Client: What is the starting design, and how does it sit?

Consultant: It is an antibody Fv against a bacterial lipocalin-like domain-containing protein. All structures and binding effects here are predicted by computation, not measured in a laboratory.

Target: MKARAAIIATSSTMMLLSCSTASPPPNQVVGTWRMVSATIERGETARPAYGERPSGLLTFTPEMRYVEVLTDSTIAPFRSEVRGEGTDAENRAAMAGSIGMFGTYTVDENGEFSTNRVEGATFPNWIGDVRTRDELRITVDGDRMTENFTRPDGTSIQIIFERVRNS

Starting design: VH: QVQLVQSGAEVKKPGASVKVSCKASGYTDEFAKLHWVRQAPGQGLEWMGETSLRNGVTTYNEKFKGKATMTRDTSTSTAYMELSSLRSEDTAVYYCTILVKSPTSKGYWGQGTLVTVSS VL: DIVMTQTPLSLSVTPGQPASISCRSSQSLFGDYDFGKLEWYLQKPGQSPKLLIYKVPRRASGVPDRFSGSGSGTGFTLKISRVEAEDVGVYYCFQKFSTPKTFGGGTKLEIK

Folding the sequences together gives this model.
């Protein structure tokens, strides 16, 4: 009369199969990414955006939040151990060679990065800014993420990230 | 829909103060900044400063530092600009504005508040 | 301070004809990590300024496609492909790159 035995067997089989076959998430950028390189290109010239030894992390959470800290790791330590007592030159080098920011982001229907909003930043002038895909493009290819800022004058800023897989 | 509604016109004598209000109705982006812009009679536009709606942090055009004091009240969604020690050259229309930050957000302007300083 | 120089100071245009307004900044409005922080506004007689172009070349919501902005570095242009009677007013460029933020001196557009 009813297929109770088939339902029980199907449930047990599906439980075992679903334990071994997780679907990939639709959000392509979620995860933690380590900065590998950062380049500013103008015409035929190029220079490192965060020096010869860039160091940074960018994390996108499933809760649609991001946080990043990007630095030039070759910036010399401040002479004073008291934060806020740097020289003008030390403060300028640290501010020019590093950025920290966090906020919210969105993805499109294909799971690709669409926009972000800056809620906090070590450069306060960026707080409240919204970046859209046509000015900030982020693409993911496996464990490689490429971030591009392209300006109308042809200047290109590219940051390459590598996915962190600490397990 | 966002609207910026400013307080009405004021006539003041030299040496007095005036406080212009700007109420933001329908506005939900707490990370926006409210800017003040003046326009003297027959003249162009001049940026005076900005106040963060979230935390009240204010950046002044140095020209108006000491002349203008910009504040906000989050409970009423209202920004204020007080002009002190008024002189005849302070006669102008004063606008509040929220400048555009995203494709889904427009810039918004108040209707302007005429402040007339006459001796 | 960044000085914004607009030309012409005024222009008179036959309806249906194009118009072009230039704005030049005393220094570049582009940084390594910032896109153009230049806007265009129209102030009609007796009204508040209204946004036309932001983050050059983006058009603000509700602005007709006959308006377009262009430029980079220090030189920027607002074009109206076909001027209509409702386009009369004073046009301002505005930079948000550096404090203090500054407007151009304005360009008055009239219909012939």
């Amino acid at each position: 009369m009813k297929a109770r035995a088939a339902i029980i067997a199907t449930s047990s089989t599906m439980m075992l199969l679903s334990c071994s076959t997780a679907s990939p998430p639709p959000n392509q950028v979620v995860g933690t990414w380590r900065m590998v390189s950062a380049t500013i290109e103008r015409g035929e010239t190029a220079r490192p955006a965060y020096g010869e030894r860039p160091s940074g992390l960018l994390t996108f959470t499933p809760e649609m939040r991001y946080v990043e800290v990007l630095t030039d790791s070759t910036i010399a330590p401040f002479r004073s151990e008291v934060r806020g007592e740097g020289t003008d030159a030390e403060n300028r080098a640290a501010m020019a060679g590093s950025i920290g920011m966090f906020g919210t982001y969105t993805v499109d229907e294909n799971g690709e990065f669409s926009t972000n909003r800056v809620e906090g930043a070590t450069f306060p002038n960026w707080i409240g800014d919204v970046r859209t895909r046509d000015e900030l493009r982020i693409t993911v290819d496996g464990d490689r993420m490429t971030e591009n800022f392209t300006r109308p004058d042809g200047t290109s800023i590219q940051i390459i990230f590598e996915r962190v897989r600490n397990s | 829909q966002v609207q910026l509604v400013q307080s009405g016109a004021e006539v003041k004598k030299p040496g007095a103060s005036v406080k212009v209000s700007c109420k933001a109705s329908g506005y939900t982006d707490e990370f926006a900044k409210l800017h003040w812009v003046r326009q003297a009679p027959g003249q162009g536009l001049e940026w005076m400063g900005e106040t963060s709606l979230r935390n009240g942090v204010t950046t002044y055009n140095e020209k108006f530092k000491g002349k203008a004091t910009m504040t906000r009240d989050t409970s009423t969604s209202t920004a204020y600009m007080e002009l002190s020690s008024l002189r005849s050259e302070d006669t102008a229309v004063y606008y509040c504005t929220i400048l555009v930050k995203s494709p889904t957000s427009k810039g918004y302007w108040g209707q302007g508040t005429l402040v007339t300083v006459s001796s | 301070d960044i000085v914004m120089t607009q030309t012409p100071l005024s222009l008179s245009v036959t309806p249906g004809q194009p118009a072009s307004i230039s704005c030049r900044s005393s220094q570049s409005l582009f940084g390594d990590y910032d896109f153009g922080k230049l806007e265009w506004y129209l102030q009609k007689p007796g009204q508040s300024p209204k946004l036309l172009i932001y983050k050059v070349p983006r058009r603000a919501s509700g602005v007709p496609d006959r308006f377009s902005g262009s430029g980079s570095g220090t030189g920027f242009t607002l074009k109206i492909s076909r001027v209509e009677a409702e386009d009369v007013g004073v046009y301002y460029c505005f930079q948000k790159f550096s404090t203090p933020k500054t407007f151009g001196g304005g360009t008055k557009l009239e219909i012939k």

HC and LC mark the binder's heavy and light chains, each numbered sequentially; unmarked residues are the target's. LC CDR1 lies against Trp126, Phe149 and Arg151, while LC CDR2 pairs with acidic Asp134 and Glu135. HC CDR1 meets Arg117 and Glu119, and HC CDR3 follows the strand from Gly128 to Thr132. Each mutant is compared with the parent sequence, the best design so far.

Client: What do LC p.Phe30Ile, p.Gly31Pro and p.Asp32Leu do?

Consultant: This mutant scores below the parent sequence. In these CDR1 positions, LC Phe30 originally packs against Arg151 and Pro152, LC Gly31 makes a backbone hydrogen bond to Arg151, and LC Asp32 touches Ile40 and pairs with Arg47. No reliable pose emerges afterward, so the cause is unresolved.

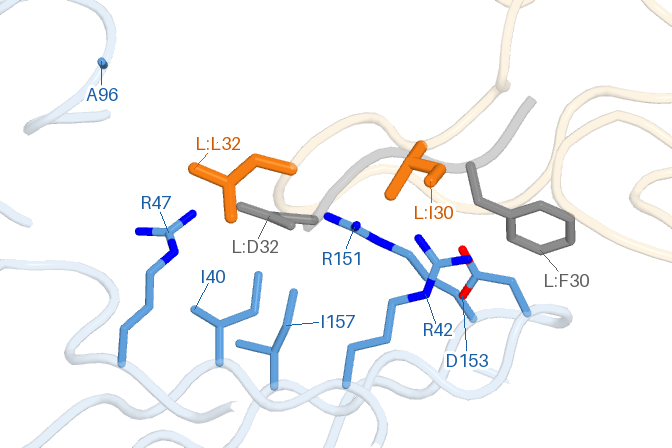
LC p.Asp32Leu and p.Phe30Ile near Ile40, Arg47 and Arg151, with old side chains gray, new ones orange and target residues blue. Only one of the repeated predictions is pictured each time, with dashes for its possible hydrogen bonds; only those that persist from model to model count as bonds in the text.

Client: And HC p.Phe31Ser alone?

Consultant: It scores below the parent sequence. The CDR1 ring rests on Glu119, and with serine the complex cannot be placed confidently. Losing that broad packing surface probably matters.

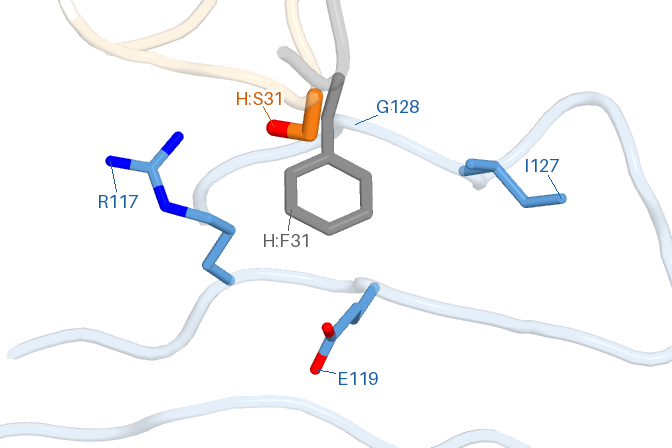
HC p.Phe31Ser near Arg117, Glu119 and Ile127.

Client: What about HC p.Asp29His and p.Phe31Tyr with LC p.Asp32Ser?

Consultant: Together they score below the parent sequence, with no dependable pose. The edits remove the acids that pair with Arg117 and Arg47, so tyrosine cannot be judged separately.

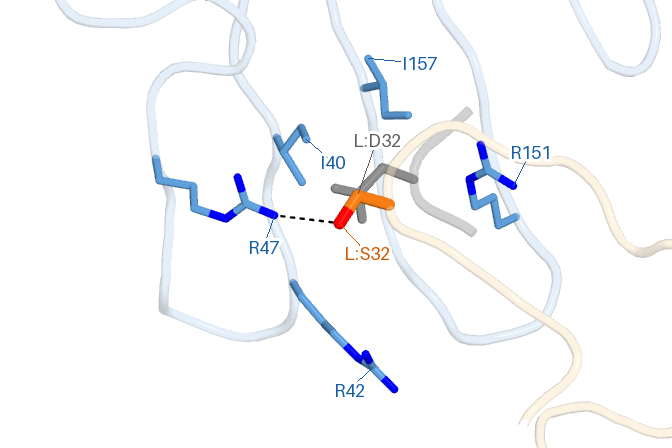
LC p.Asp32Ser near Ile40, Arg47 and Arg151.

Client: How do HC p.Phe31Ile and LC p.Gly31Pro fare?

Consultant: The pair scores below the parent sequence, and its placement is uncertain. Isoleucine lacks the ring that meets Glu119, while proline restricts the backbone that bonds to Arg151. Either could be responsible.

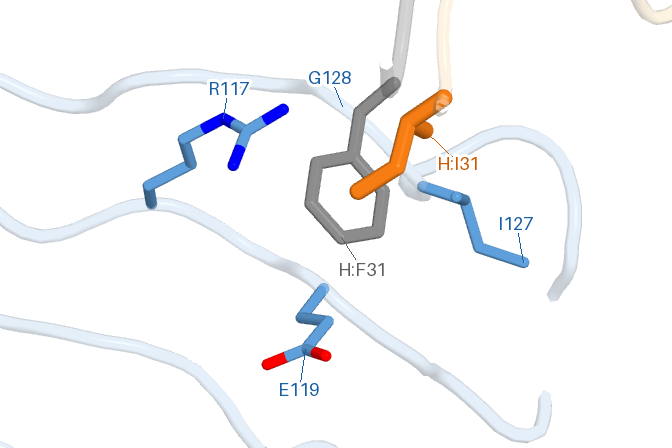
HC p.Phe31Ile near Arg117, Glu119 and Ile127.

Client: What happens with LC p.Tyr33Phe, p.Asp34Thr and p.Arg58Lys?

Consultant: The mutant scores above the parent sequence and replaces it. LC Phe33 gives up tyrosine's hydrogen bond to the Ala49 backbone but packs against Ala49, Tyr50 and Phe149 as well as Trp126 and Ile157. That largely hydrophobic patch plausibly suits a plain ring. LC Thr34 only grazes Trp126, losing aspartate's hydrogen bond. In CDR2, LC Lys58 keeps the salt bridges to Asp134 and Glu135 and adds a hydrogen bond to Thr132. The credit cannot be divided among them.

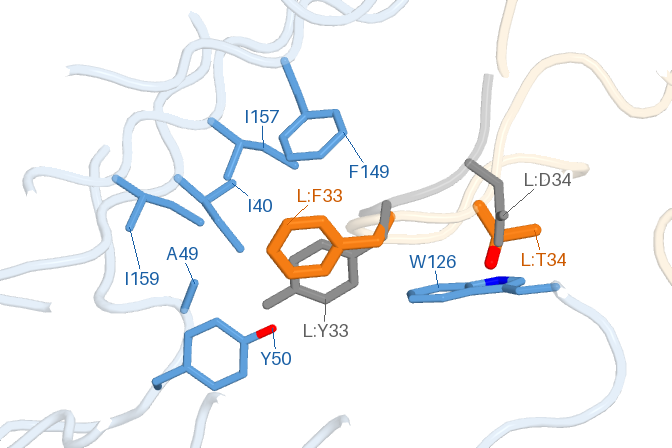
LC p.Tyr33Phe and p.Asp34Thr near Tyr50, Trp126, Phe149 and Ile157.

Client: And LC p.Phe33Ala?

Consultant: That scores below the parent sequence. The ring's packing disappears, and alanine merely brushes Arg151. This lone edit suggests the patch needs a substantial side chain.

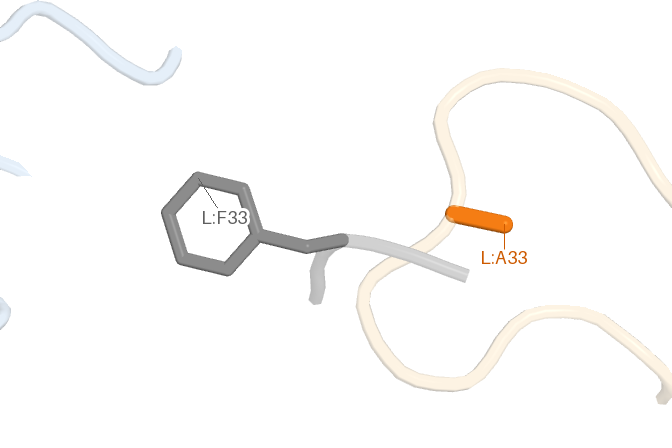
LC p.Phe33Ala, with the old binder laid onto the new pose and no target residue close enough to draw.

Client: What of HC p.Thr104Ile with LC p.Phe33Tyr and p.Thr34Asp?

Consultant: They score far below the parent sequence, without a trustworthy pose. HC Thr104, in CDR3, has no stable target contact to lose, and the LC edits restore starting residues. The old contacts do not explain so large a drop.

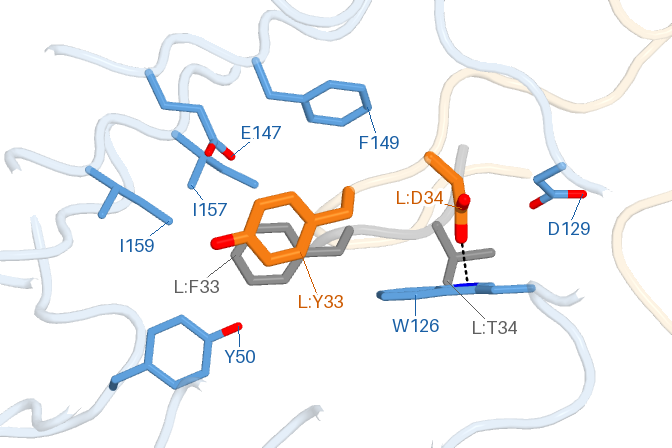
LC p.Phe33Tyr and p.Thr34Asp near Tyr50, Trp126 and Phe149.

Client: And HC p.Asp29Gln with LC p.Phe33Thr and p.Thr34Met?

Consultant: This combination scores far below the parent sequence, and no convincing pose results. Glutamine lacks the charge that pairs with Arg117, threonine removes the ring from the hydrophobic patch, and methionine adds bulk beside Trp126. Each may contribute.

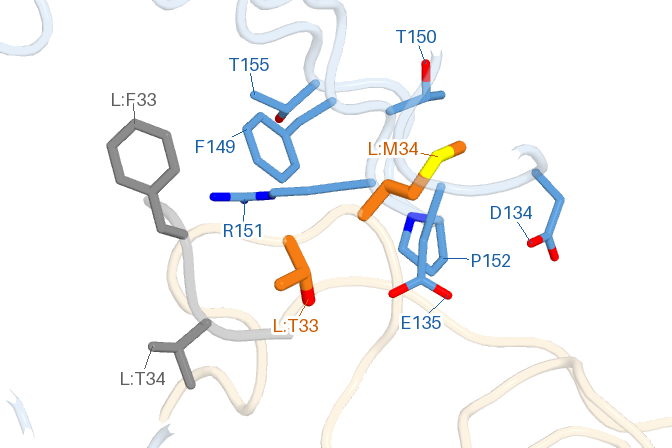
LC p.Phe33Thr and p.Thr34Met, with the mutant laid onto the earlier design's pose, near Phe149, Thr150 and Arg151.

Client: How about LC p.Phe35His and p.Lys58Tyr?

Consultant: The result scores below the parent sequence. In CDR1, LC His35 keeps phenylalanine's packing on Glu135 and Arg151, adding Pro152 and a hydrogen bond to the Thr150 backbone. LC Tyr58 touches Asp134 and bonds to its backbone, but loses the salt bridges and the Thr132 bond. The missing positive charge may outweigh the new contacts.

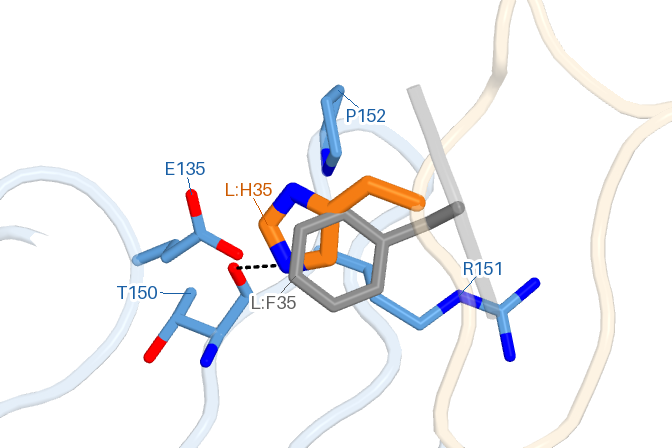
LC p.Phe35His near Glu135, Thr150, Arg151 and Pro152.

Client: What do LC p.Gly31Ala and p.Lys37Arg give?

Consultant: A mutant that scores above the parent sequence, so both edits carry forward. LC Ala31 preserves the backbone bond to Arg151. LC Lys37, salt-bridged to Asp129 at the start, hardly reaches it in the parent sequence, and arginine restores the bridge. Its longer reach is a likely explanation, though neither edit is tested alone.

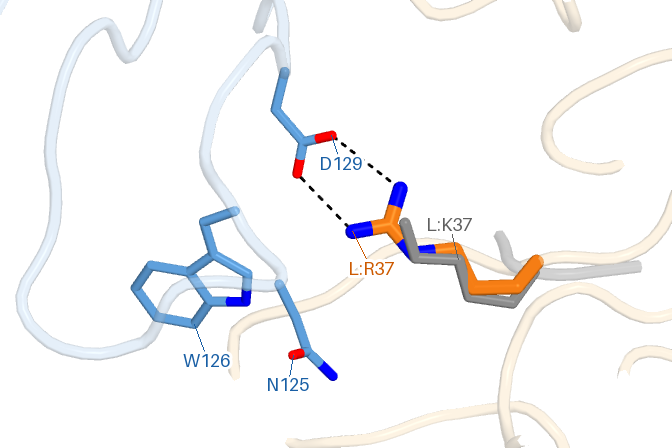
LC p.Lys37Arg near Asn125, Trp126 and Asp129.

Client: And HC p.Arg54Lys with LC p.Phe33Lys?

Consultant: These score far below the parent sequence. HC position 54, in CDR2, makes no lasting contact either way. LC Lys33 pairs with Glu147 and packs on Trp126, Phe149 and Ile157, but leaves Ala49 and Tyr50. Nearby, LC Asp32 abandons Ile40 and Arg47 for Trp126 and takes over the Arg151 backbone bond from LC Ala31. A charge among hydrophobic residues may cost more than its salt bridge returns.

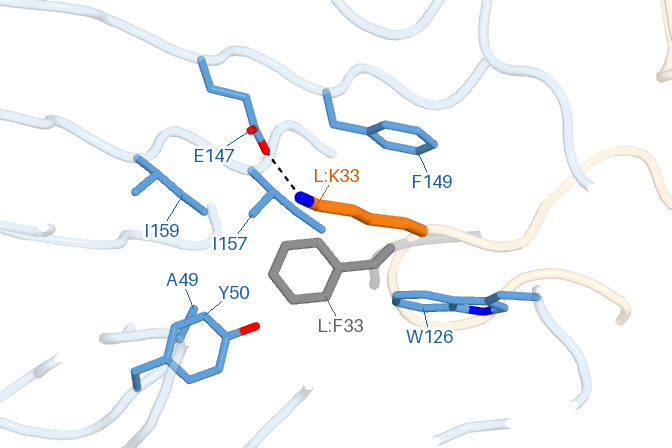
LC p.Phe33Lys near Trp126, Glu147, Phe149 and Ile157.

Client: What about HC p.Lys101Tyr and p.Pro103His with LC p.Lys58Asn?

Consultant: The trio scores below the parent sequence. In CDR3, HC Tyr101 loses the Asp129 salt bridge and only skims Gly128 and Val130, while HC His103 keeps Thr132 but loses Val130. LC Asn58 holds none of lysine's contacts. Removing positive charges opposite the target's acids is a plausible cause.

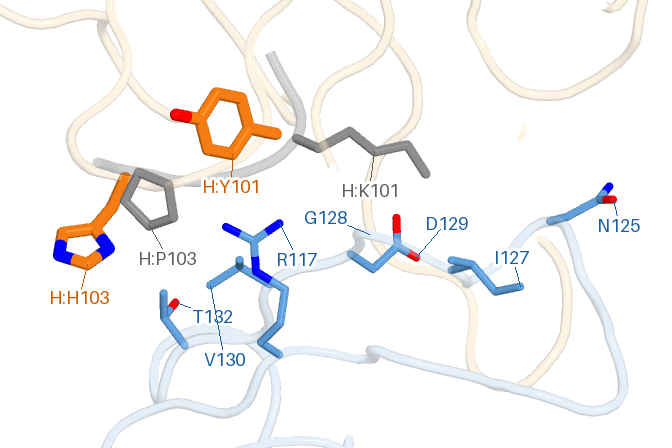
HC p.Lys101Tyr and p.Pro103His near Gly128, Asp129, Val130 and Thr132.

Client: And HC p.Phe31Ser with LC p.Ala31Ser?

Consultant: This scores below the parent sequence. HC Ser31 trades packing on Glu119 for a hydrogen bond to Arg117, and LC Ser31 keeps the Arg151 backbone bond. LC Lys55 and Lys58 also stop packing against Glu135. The result agrees with the earlier loss from HC p.Phe31Ser alone.

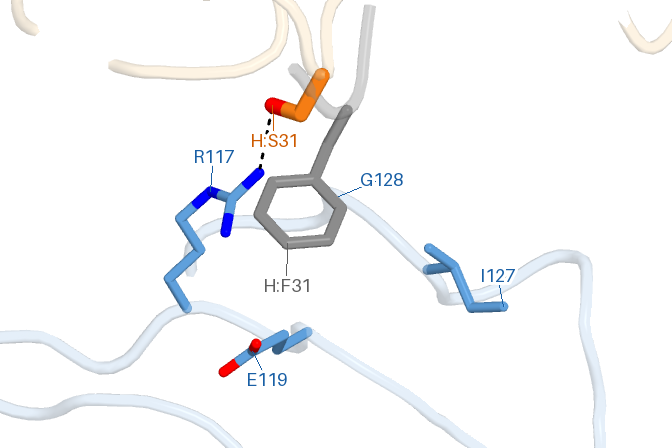
HC p.Phe31Ser near Arg117, Glu119 and Ile127.

Client: What does LC p.Pro57Leu do?

Consultant: It scores above the parent sequence and is kept. In CDR2, proline scarcely meets Pro152, whereas leucine packs against it, as LC Val56 now does too. LC Phe33 exchanges Ala49 for Ile159, and LC Asp32 leaves Ile40 and gains a backbone bond to Arg151. Better nonpolar coverage of Pro152 probably helps, perhaps along with these shifts.

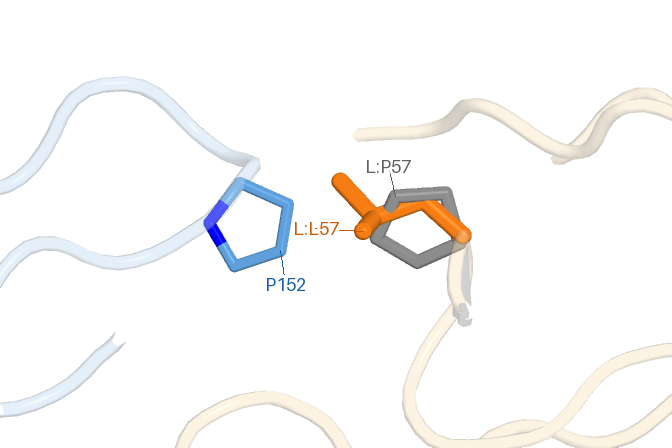
LC p.Pro57Leu beside Pro152.

Client: Which design is best overall?

Consultant: That last mutant, which scores far above the start and has a confidently predicted interface. It carries LC p.Gly31Ala, p.Tyr33Phe, p.Asp34Thr, p.Lys37Arg, p.Pro57Leu and p.Arg58Lys, with HC unchanged.

Final design: VH: QVQLVQSGAEVKKPGASVKVSCKASGYTDEFAKLHWVRQAPGQGLEWMGETSLRNGVTTYNEKFKGKATMTRDTSTSTAYMELSSLRSEDTAVYYCTILVKSPTSKGYWGQGTLVTVSS VL: DIVMTQTPLSLSVTPGQPASISCRSSQSLFADFTFGRLEWYLQKPGQSPKLLIYKVLKRASGVPDRFSGSGSGTGFTLKISRVEAEDVGVYYCFQKFSTPKTFGGGTKLEIK

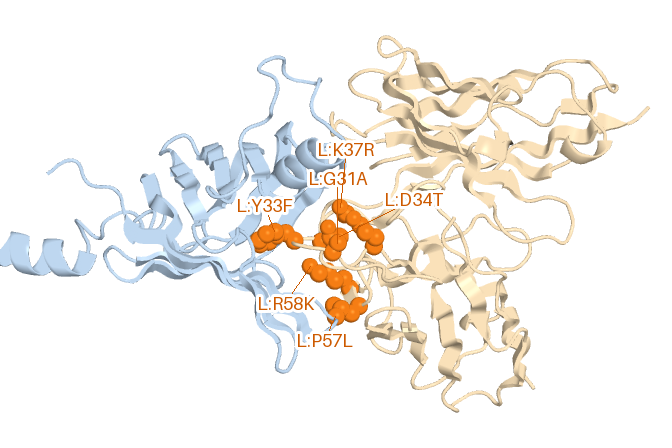
The whole final complex, with the target pale blue, the binder pale orange and side chains that differ from the start as orange spheres.

Client: So what does this target want from a binder?

Consultant: The predictions favor phenylalanine at LC 33 against Trp126, Phe149, Ile157 and Ile159, and at HC 31 against Glu119. They favor nonpolar packing around Arg151 and Pro152 from LC Phe30, Phe35 and Leu57, with an LC CDR1 backbone bond to Arg151. They also favor matched charges: HC Lys101 and LC Arg37 for Asp129, LC Lys55 and Lys58 for the Asp134–Glu135 loop, and HC Asp29 for Arg117.

The clearest things to avoid are small replacements for the rings at LC 33 and HC 31. Lysine at LC 33, proline at LC 31 and neutralizing those charge pairs also look unfavorable, though that evidence comes only from combined edits.